Q: How can a nanobody grip a site that mixes exposed strand backbone, greasy side chains and scattered charges? The target is a gamma-butyrobetaine hydroxylase-like N-terminal domain-containing protein from the Bacteroidota/Chlorobiota group.

Target: MEPIEITKIDGDKLKITWLDGFVSVISLKDLRDNCPCASCQGEQVGFKKFEPLKLDVIKPGTYEIDSIEPVGNYAIQIIWKDGHDTGIYSFEYLRQVMEKFGTKI

Starting nanobody: EVQLVESGGGLVQAGGSLRLSCAASGFTVDDYYMGWYRQAPGKQRVVVASIDSDGRILYPDSVKGRFTISRDNAKNTVYLQMNSLKPEDTAVYYCAKTARFSIDGPTHWGQGTQVTVSS

This is the structural model for those sequences.
Amino acid sequence: MEPIEITKIDGDKLKITWLDGFVSVISLKDLRDNCPCASCQGEQVGFKKFEPLKLDVIKPGTYEIDSIEPVGNYAIQIIWKDGHDTGIYSFEYLRQVMEKFGTKI
Amino acid sequence: EVQLVESGGGLVQAGGSLRLSCAASGFTVDDYYMGWYRQAPGKQRVVVASIDSDGRILYPDSVKGRFTISRDNAKNTVYLQMNSLKPEDTAVYYCAKTARFSIDGPTHWGQGTQVTVSS
Repeated sequence: MEPIEITKIDGDKLKITWLDGFVSVISLKDLRDNCPCASCQGEQVGFKKFEPLKLDVIKPGTYEIDSIEPVGNYAIQIIWKDGHDTGIYSFEYLRQVMEKFGTKI
Repeated sequence: EVQLVESGGGLVQAGGSLRLSCAASGFTVDDYYMGWYRQAPGKQRVVVASIDSDGRILYPDSVKGRFTISRDNAKNTVYLQMNSLKPEDTAVYYCAKTARFSIDGPTHWGQGTQVTVSS
């Protein structure tokens, strides 16, 4: 399933419209907290998954998007204003995040 | 100055067809992501067709098989052919210069053209 449009709303949320008519809104915080890159998800060592270390101090721009770039026909790259740009959200993964953490509208 | 001017709307019976045109100036439609949107009374404006600079076309399932977006680069014009129209297609239709994944949304809109589908 593929998004047809992605837009920011209310200054702190992302609205995604999908080809099947699903429309949902997610906070930028929830989107960032579910970044799929290795550093954000932690590395798996043996049969145990290590959770990423989360600091109490949040860098400026951590929850602010600089740009969204397509990656082929299967994913997006989200570039955050804190300089984080390693998150490649496949459309399949993005849909799962939107269904789990987003609000349907 | 970028301008988009929609035309071709009107009143049509259910099952009928309309062809919308979007004449663009100030940029080349072939270089950008172009979209058709519609807004029914009391509803949000939603995308119903898009075409990117590579010619890749997307439709939501609600109109797929009934609506066709195309462009004529010589006329710098984007079209929306709407077939098998239903009363629920009644809306103001807008052409937009956009980016598919722009956090700011479409950068330019036309004035809109009314499509009314009677049952």

A: It has to pair the polar groups while burying the nonpolar ones. Every structure and binding effect described here is computed, not measured. Numbering is sequential along each chain, following no antibody scheme, and all edits are in the binder.

Q: Ile57 in CDR2 has no steady target contact. Does I57T lose affinity?

A: No, predicted affinity is preserved. Threonine finds no partner either, and the starting design remains the current lead.

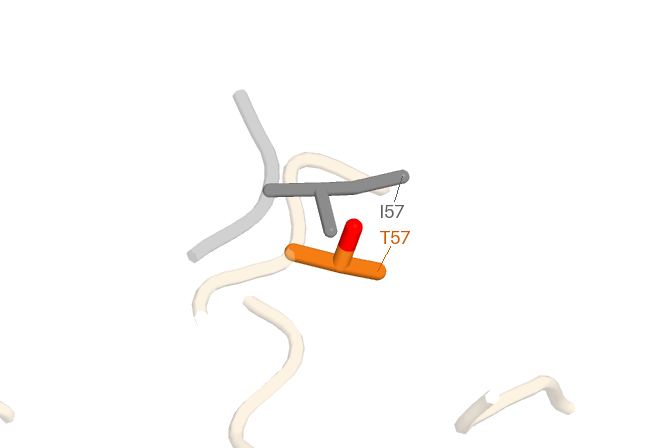
I57T, with the old side chain gray and the new orange; target residues, blue in close-ups, are too distant to appear. Each close-up shows one of several predicted models, with close polar atoms joined by dashes; the text counts only contacts that most of the models share.

Q: Ile103 in CDR3 pairs backbones with target Lys8 and touches target Ile65 and Ile68. Which way, if any, would I103W move binding?

A: Downward, in the prediction. No reliable pose emerges; the indole may be too bulky here.

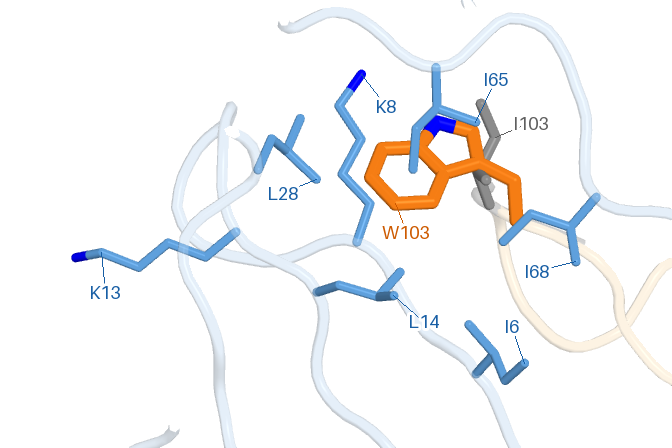
I103W amid target Lys8, Leu14, Ile65 and Ile68.

Q: Leu58 in CDR2 rests against target Ile4 and Leu19. Is binding preserved with L58W?

A: No, predicted binding is reduced. The binder's placement becomes uncertain, perhaps through crowding.

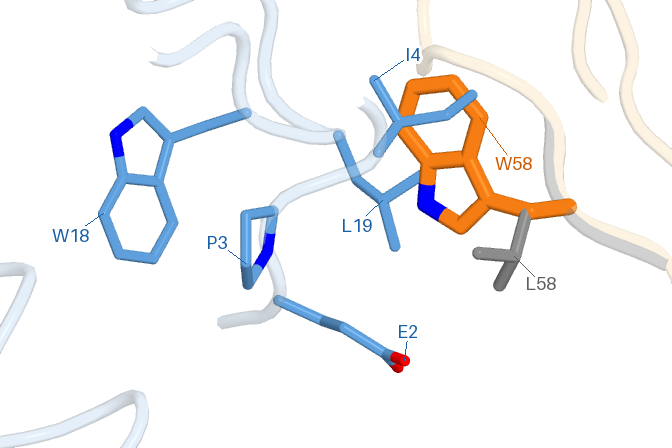
L58W overlaid on the earlier pose, near target Ile4 and Leu19.

Q: In CDR3, Arg100 forms a salt bridge with target Glu2, and Phe101 nestles among target Ile6, Ile68, Pro70 and Ile76. How would L58F+R100I+F101N change engagement?

A: It greatly weakens modelled engagement, leaving no dependable pose. Losing both charge and ring could explain that, though no edit is isolated.

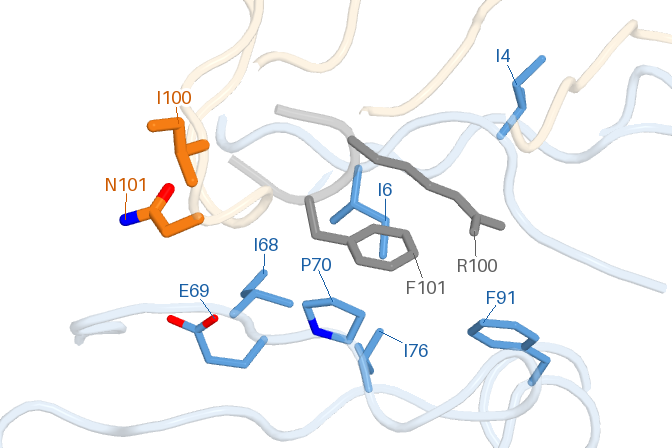
F101N and R100I overlaid on the earlier pose, near target Ile6, Ile68 and Pro70.

Q: In CDR3, Thr98 lacks steady contacts, Phe101 occupies that hydrophobic patch, and Pro106 grazes target Glu5. Say we make T98I+F101Y+P106E: gain, loss or no real change?

A: A large predicted gain, making this the current lead. Ile98 meets target Ile4 and Glu5, Tyr101 keeps most of the patch, and Glu106 has no steady partner. Binder Tyr33 and Val47 gain target Ile4 and Leu19 respectively, while binder Asp61 loses its backbone bond to that leucine. Broader nonpolar burial may help, but no single edit can take credit.

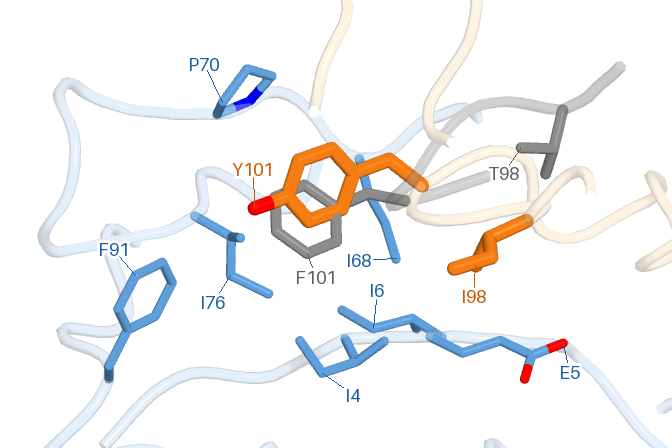
F101Y and T98I with target Ile4, Glu5, Ile6 and Ile68.

Q: Besides its salt bridge, Arg100 hydrogen-bonds to the backbone of target Pro3 and Ile6. How does R100Y compare with the current lead?

A: It probably underperforms by far. No pose is convincing; tyrosine may fit poorly along this strand.

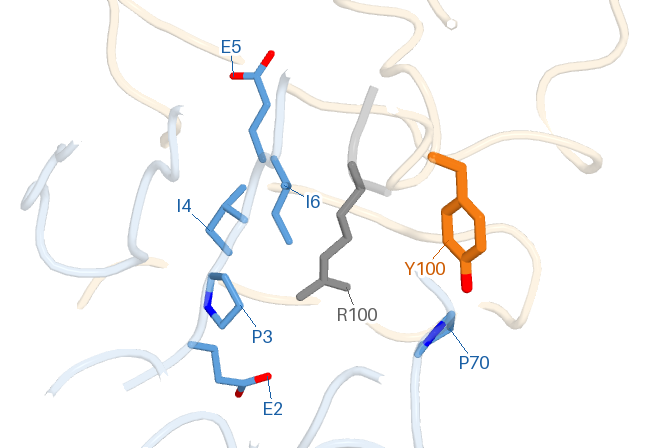
R100Y beside target Glu2, Pro3 and Ile6.

Q: Ser50 in CDR2 brushes target Ile4, Leu58 now touches target Glu2 and Leu19, and Tyr101 covers the patch. Does S50G+L58K+Y101W lose affinity?

A: Yes, predicted affinity falls sharply. Yet Lys58 forms a salt bridge with target Glu2, and Trp101 adds target Pro3 and Phe91. These contacts don't explain the loss.

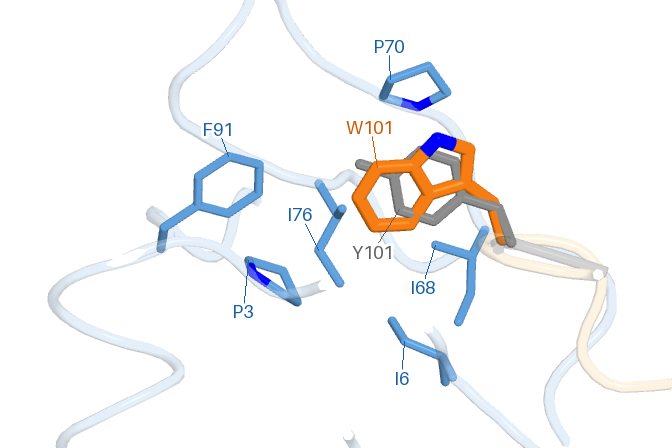
Y101W among target Pro3, Ile68, Pro70 and Phe91.

Q: Ser102 in CDR3 only skims target Ile6. In what direction would S102D move binding?

A: Upward, as computed, and it becomes the current lead. Asp102 still only skims, but binder Ile103 now lies against target Lys8. The acid may settle the loop or favor the approach to that lysine.

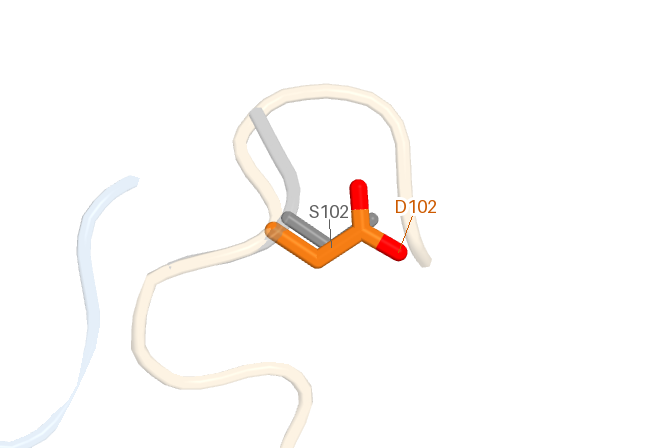
S102D, with no target residue near enough to draw.

Q: Tyr33 in CDR1 leans on target Ile4. Is binding preserved with Y33M?

A: Yes, essentially preserved in the prediction. Methionine keeps that contact, suggesting the ring is dispensable. The current lead stays.

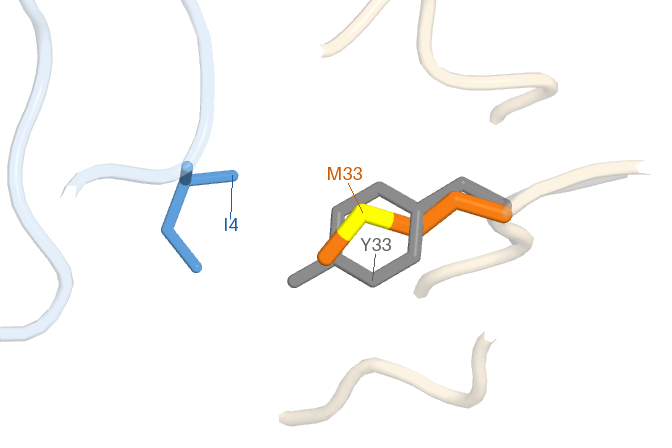
Y33M beside target Ile4.

Q: Arg56 in CDR2 and Arg100 both pair with target Glu2, while Tyr59 in CDR2 grazes target Leu19. How would R56Y+Y59L+R100L change engagement?

A: It greatly weakens predicted engagement. Tyr56 hydrogen-bonds to target Glu2, Leu59 stays marginal, and Leu100 lies along target Ile4 to Ile6. That probably cannot replace the lost salt bridges and backbone bonds.

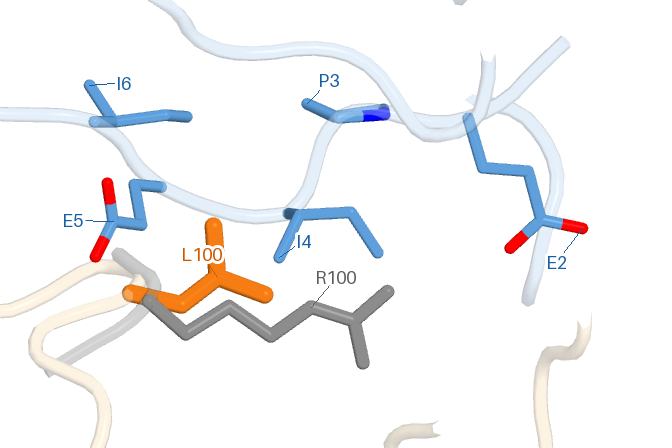
R100L along target Glu2 to Ile6.

Q: Leu58 and Tyr59 border target Leu19, and Ala99 in CDR3 brushes target Glu5. With L58K+Y59W+A99R, gain, loss or no real change?

A: A large predicted loss. Arg99 bonds to target Glu5 and Thr7, and Trp59 stays peripheral. Lys58 pairs with target Glu2 while binder Arg56 loses it, so the two cations may compete.

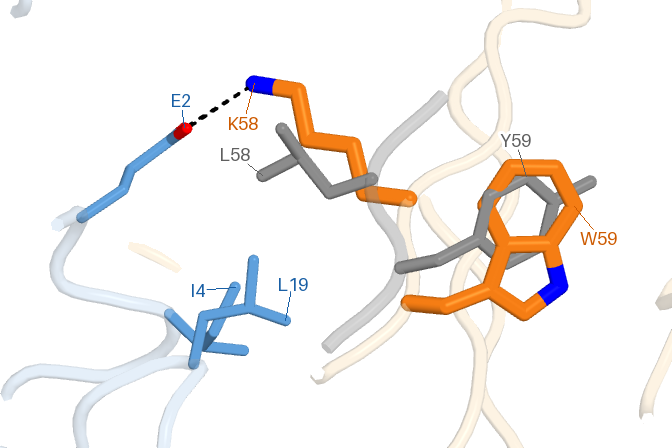
L58K and Y59W near target Glu2, Ile4 and Leu19.

Q: Asp31 in CDR1 and Ile57 lack steady contacts, while Tyr33 meets target Ile4. How does D31N+Y33M+I57E compare with the current lead?

A: It probably matches it, and is not kept. Met33 only grazes target Ile4. Asn31 and Glu57 remain unengaged, which may be why their charge changes are tolerated.

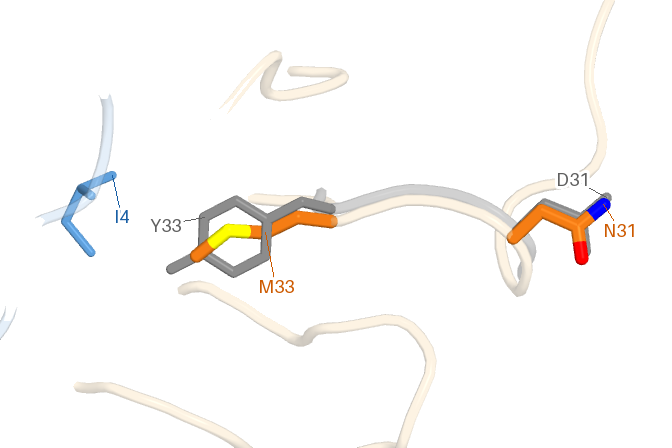
Y33M and D31N with target Ile4.

Q: Tyr33, Tyr101 and Ile103 all cover target isoleucines. Does Y33G+Y101D+I103Y lose affinity?

A: Yes, much predicted affinity is lost, and no trustworthy pose remains. Stripped packing, an acid facing a greasy patch and extra bulk could each contribute.

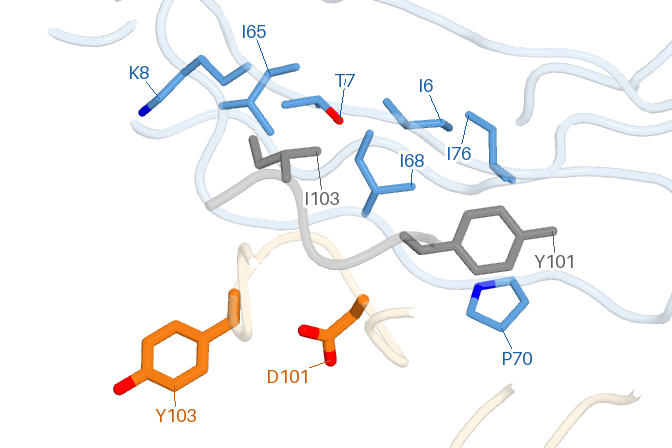
I103Y and Y101D overlaid on the earlier pose, near target Ile6, Lys8 and Ile68.

Q: Asp30 in CDR1 has no lasting target contact. Which way, if any, would D30S move binding?

A: Steeply downward, by prediction, with no settled pose. The contacts offer no explanation.

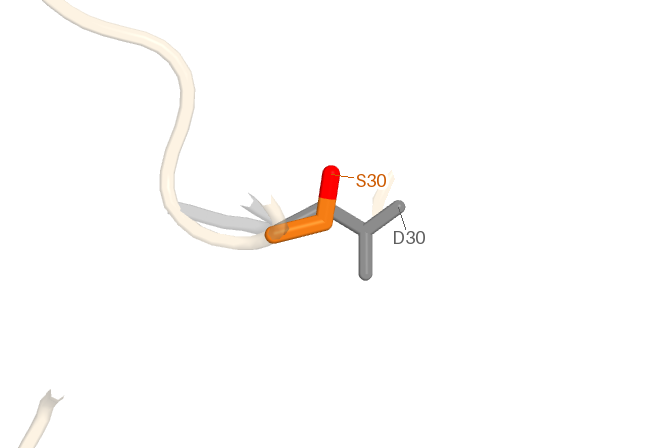
D30S overlaid on the earlier pose, with no target residue close enough to show.

Q: Tyr33 touches target Ile4, Ile57 is unengaged, and Asp102 skims target Ile6. Is binding preserved with Y33M+I57E+D102N?

A: Yes, predicted binding is essentially preserved, and the current lead stands. The replacements keep the same roles, hinting that binder position 102 need not be charged.

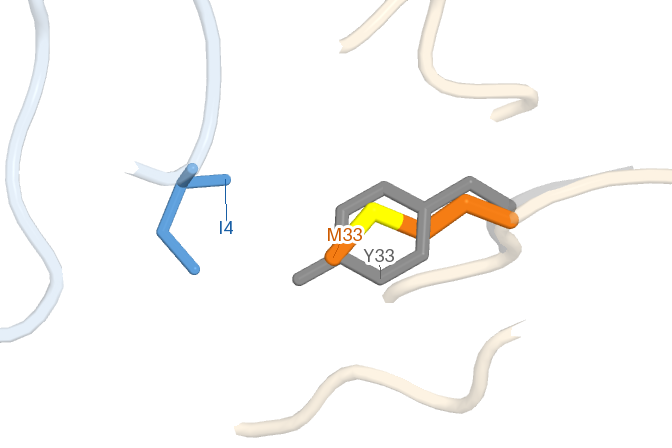
Y33M next to target Ile4.

Q: Asp52 in CDR2 has no steady partner. With those same edits at 33 and 102, how would Y33M+D52E+D102N change engagement?

A: It leaves modelled engagement about unchanged, and is not carried forward. Glu52 approaches the like-charged target Glu2, apparently at little net cost.

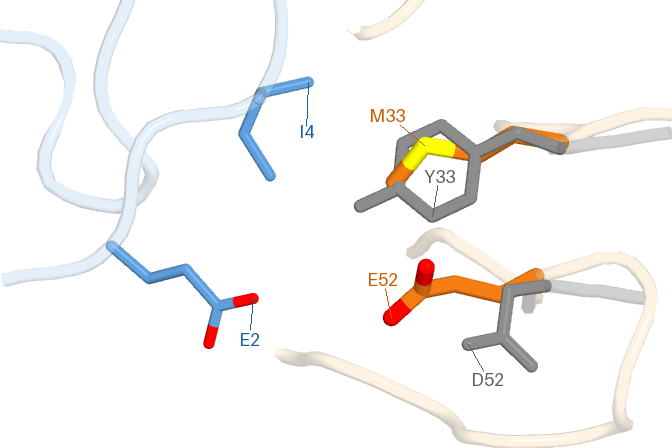
Y33M and D52E with target Glu2 and Ile4.

Q: Arg100 holds target Glu2 and the adjoining backbone. Say we make R100H: gain, loss or no real change?

A: No real change is predicted, so arginine stays. His100 loses the salt bridge but keeps the backbone pairing with target Ile6 and bonds to the backbone of target Ile4. Those hydrogen bonds may matter more than charge.

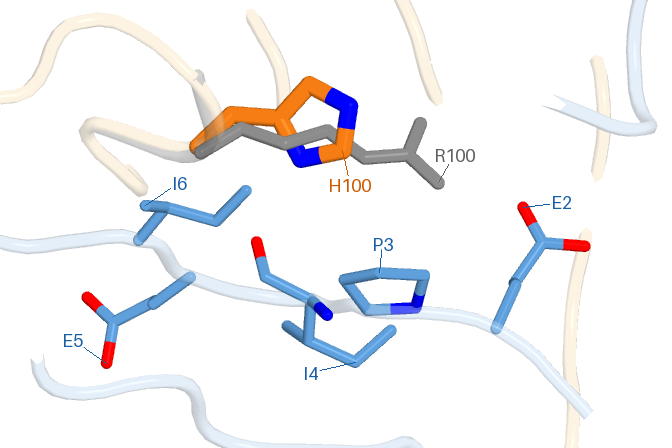
R100H beside target Glu2, Ile4 and Ile6.

Q: Tyr33 still rests on target Ile4. How does Y33N compare with the current lead?

A: It probably underperforms by a wide margin. Asn33 makes no steady contact. Since methionine is tolerated, this position seems to need a longer, less polar side chain.

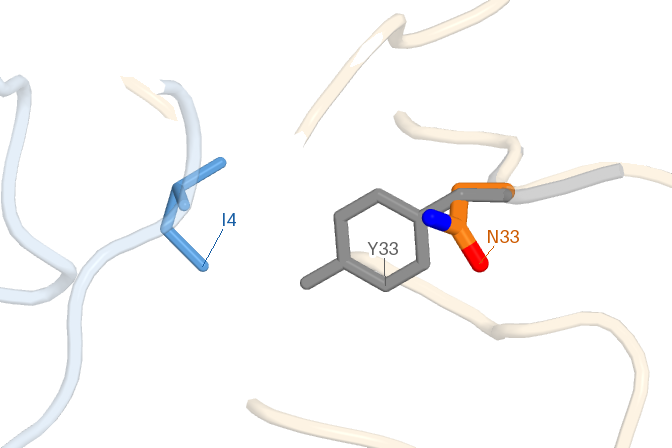
Y33N with target Ile4.

Q: Which design comes out best overall?

A: The one carrying T98I+F101Y+S102D+P106E, predicted to bind far better than the start, with a confidently modelled interface: EVQLVESGGGLVQAGGSLRLSCAASGFTVDDYYMGWYRQAPGKQRVVVASIDSDGRILYPDSVKGRFTISRDNAKNTVYLQMNSLKPEDTAVYYCAKIARYDIDGETHWGQGTQVTVSS

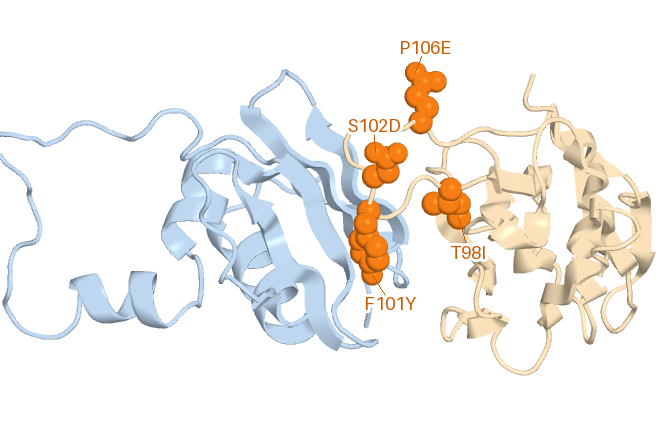
The final complex, target pale blue and binder pale orange, with side chains changed from the start as orange spheres.

Q: What does this target want from a binder?

A: The predictions favor a CDR3 whose positions 100 and 103 pair backbones with target Ile6 and Lys8. Arginine or histidine suits 100 and isoleucine suits 103, with binder Tyr101 on the hydrophobic patch and aspartate, or perhaps asparagine, at 102.

They also favor nonpolar cover for target Ile4 and Leu19, supplied by binder Ile98, Val47, Leu58 and tyrosine or methionine at 33. At the edges, binder Arg56 pairs with target Glu2, and binder Asp104 with target Lys8.

In the binder, they disfavor tryptophan at 58 or 103, tyrosine at 100, asparagine at 33 and, for unclear reasons, serine at 30. Lysine at 58 and small polar residues at 101 also look unfavorable, though they appear only alongside other edits.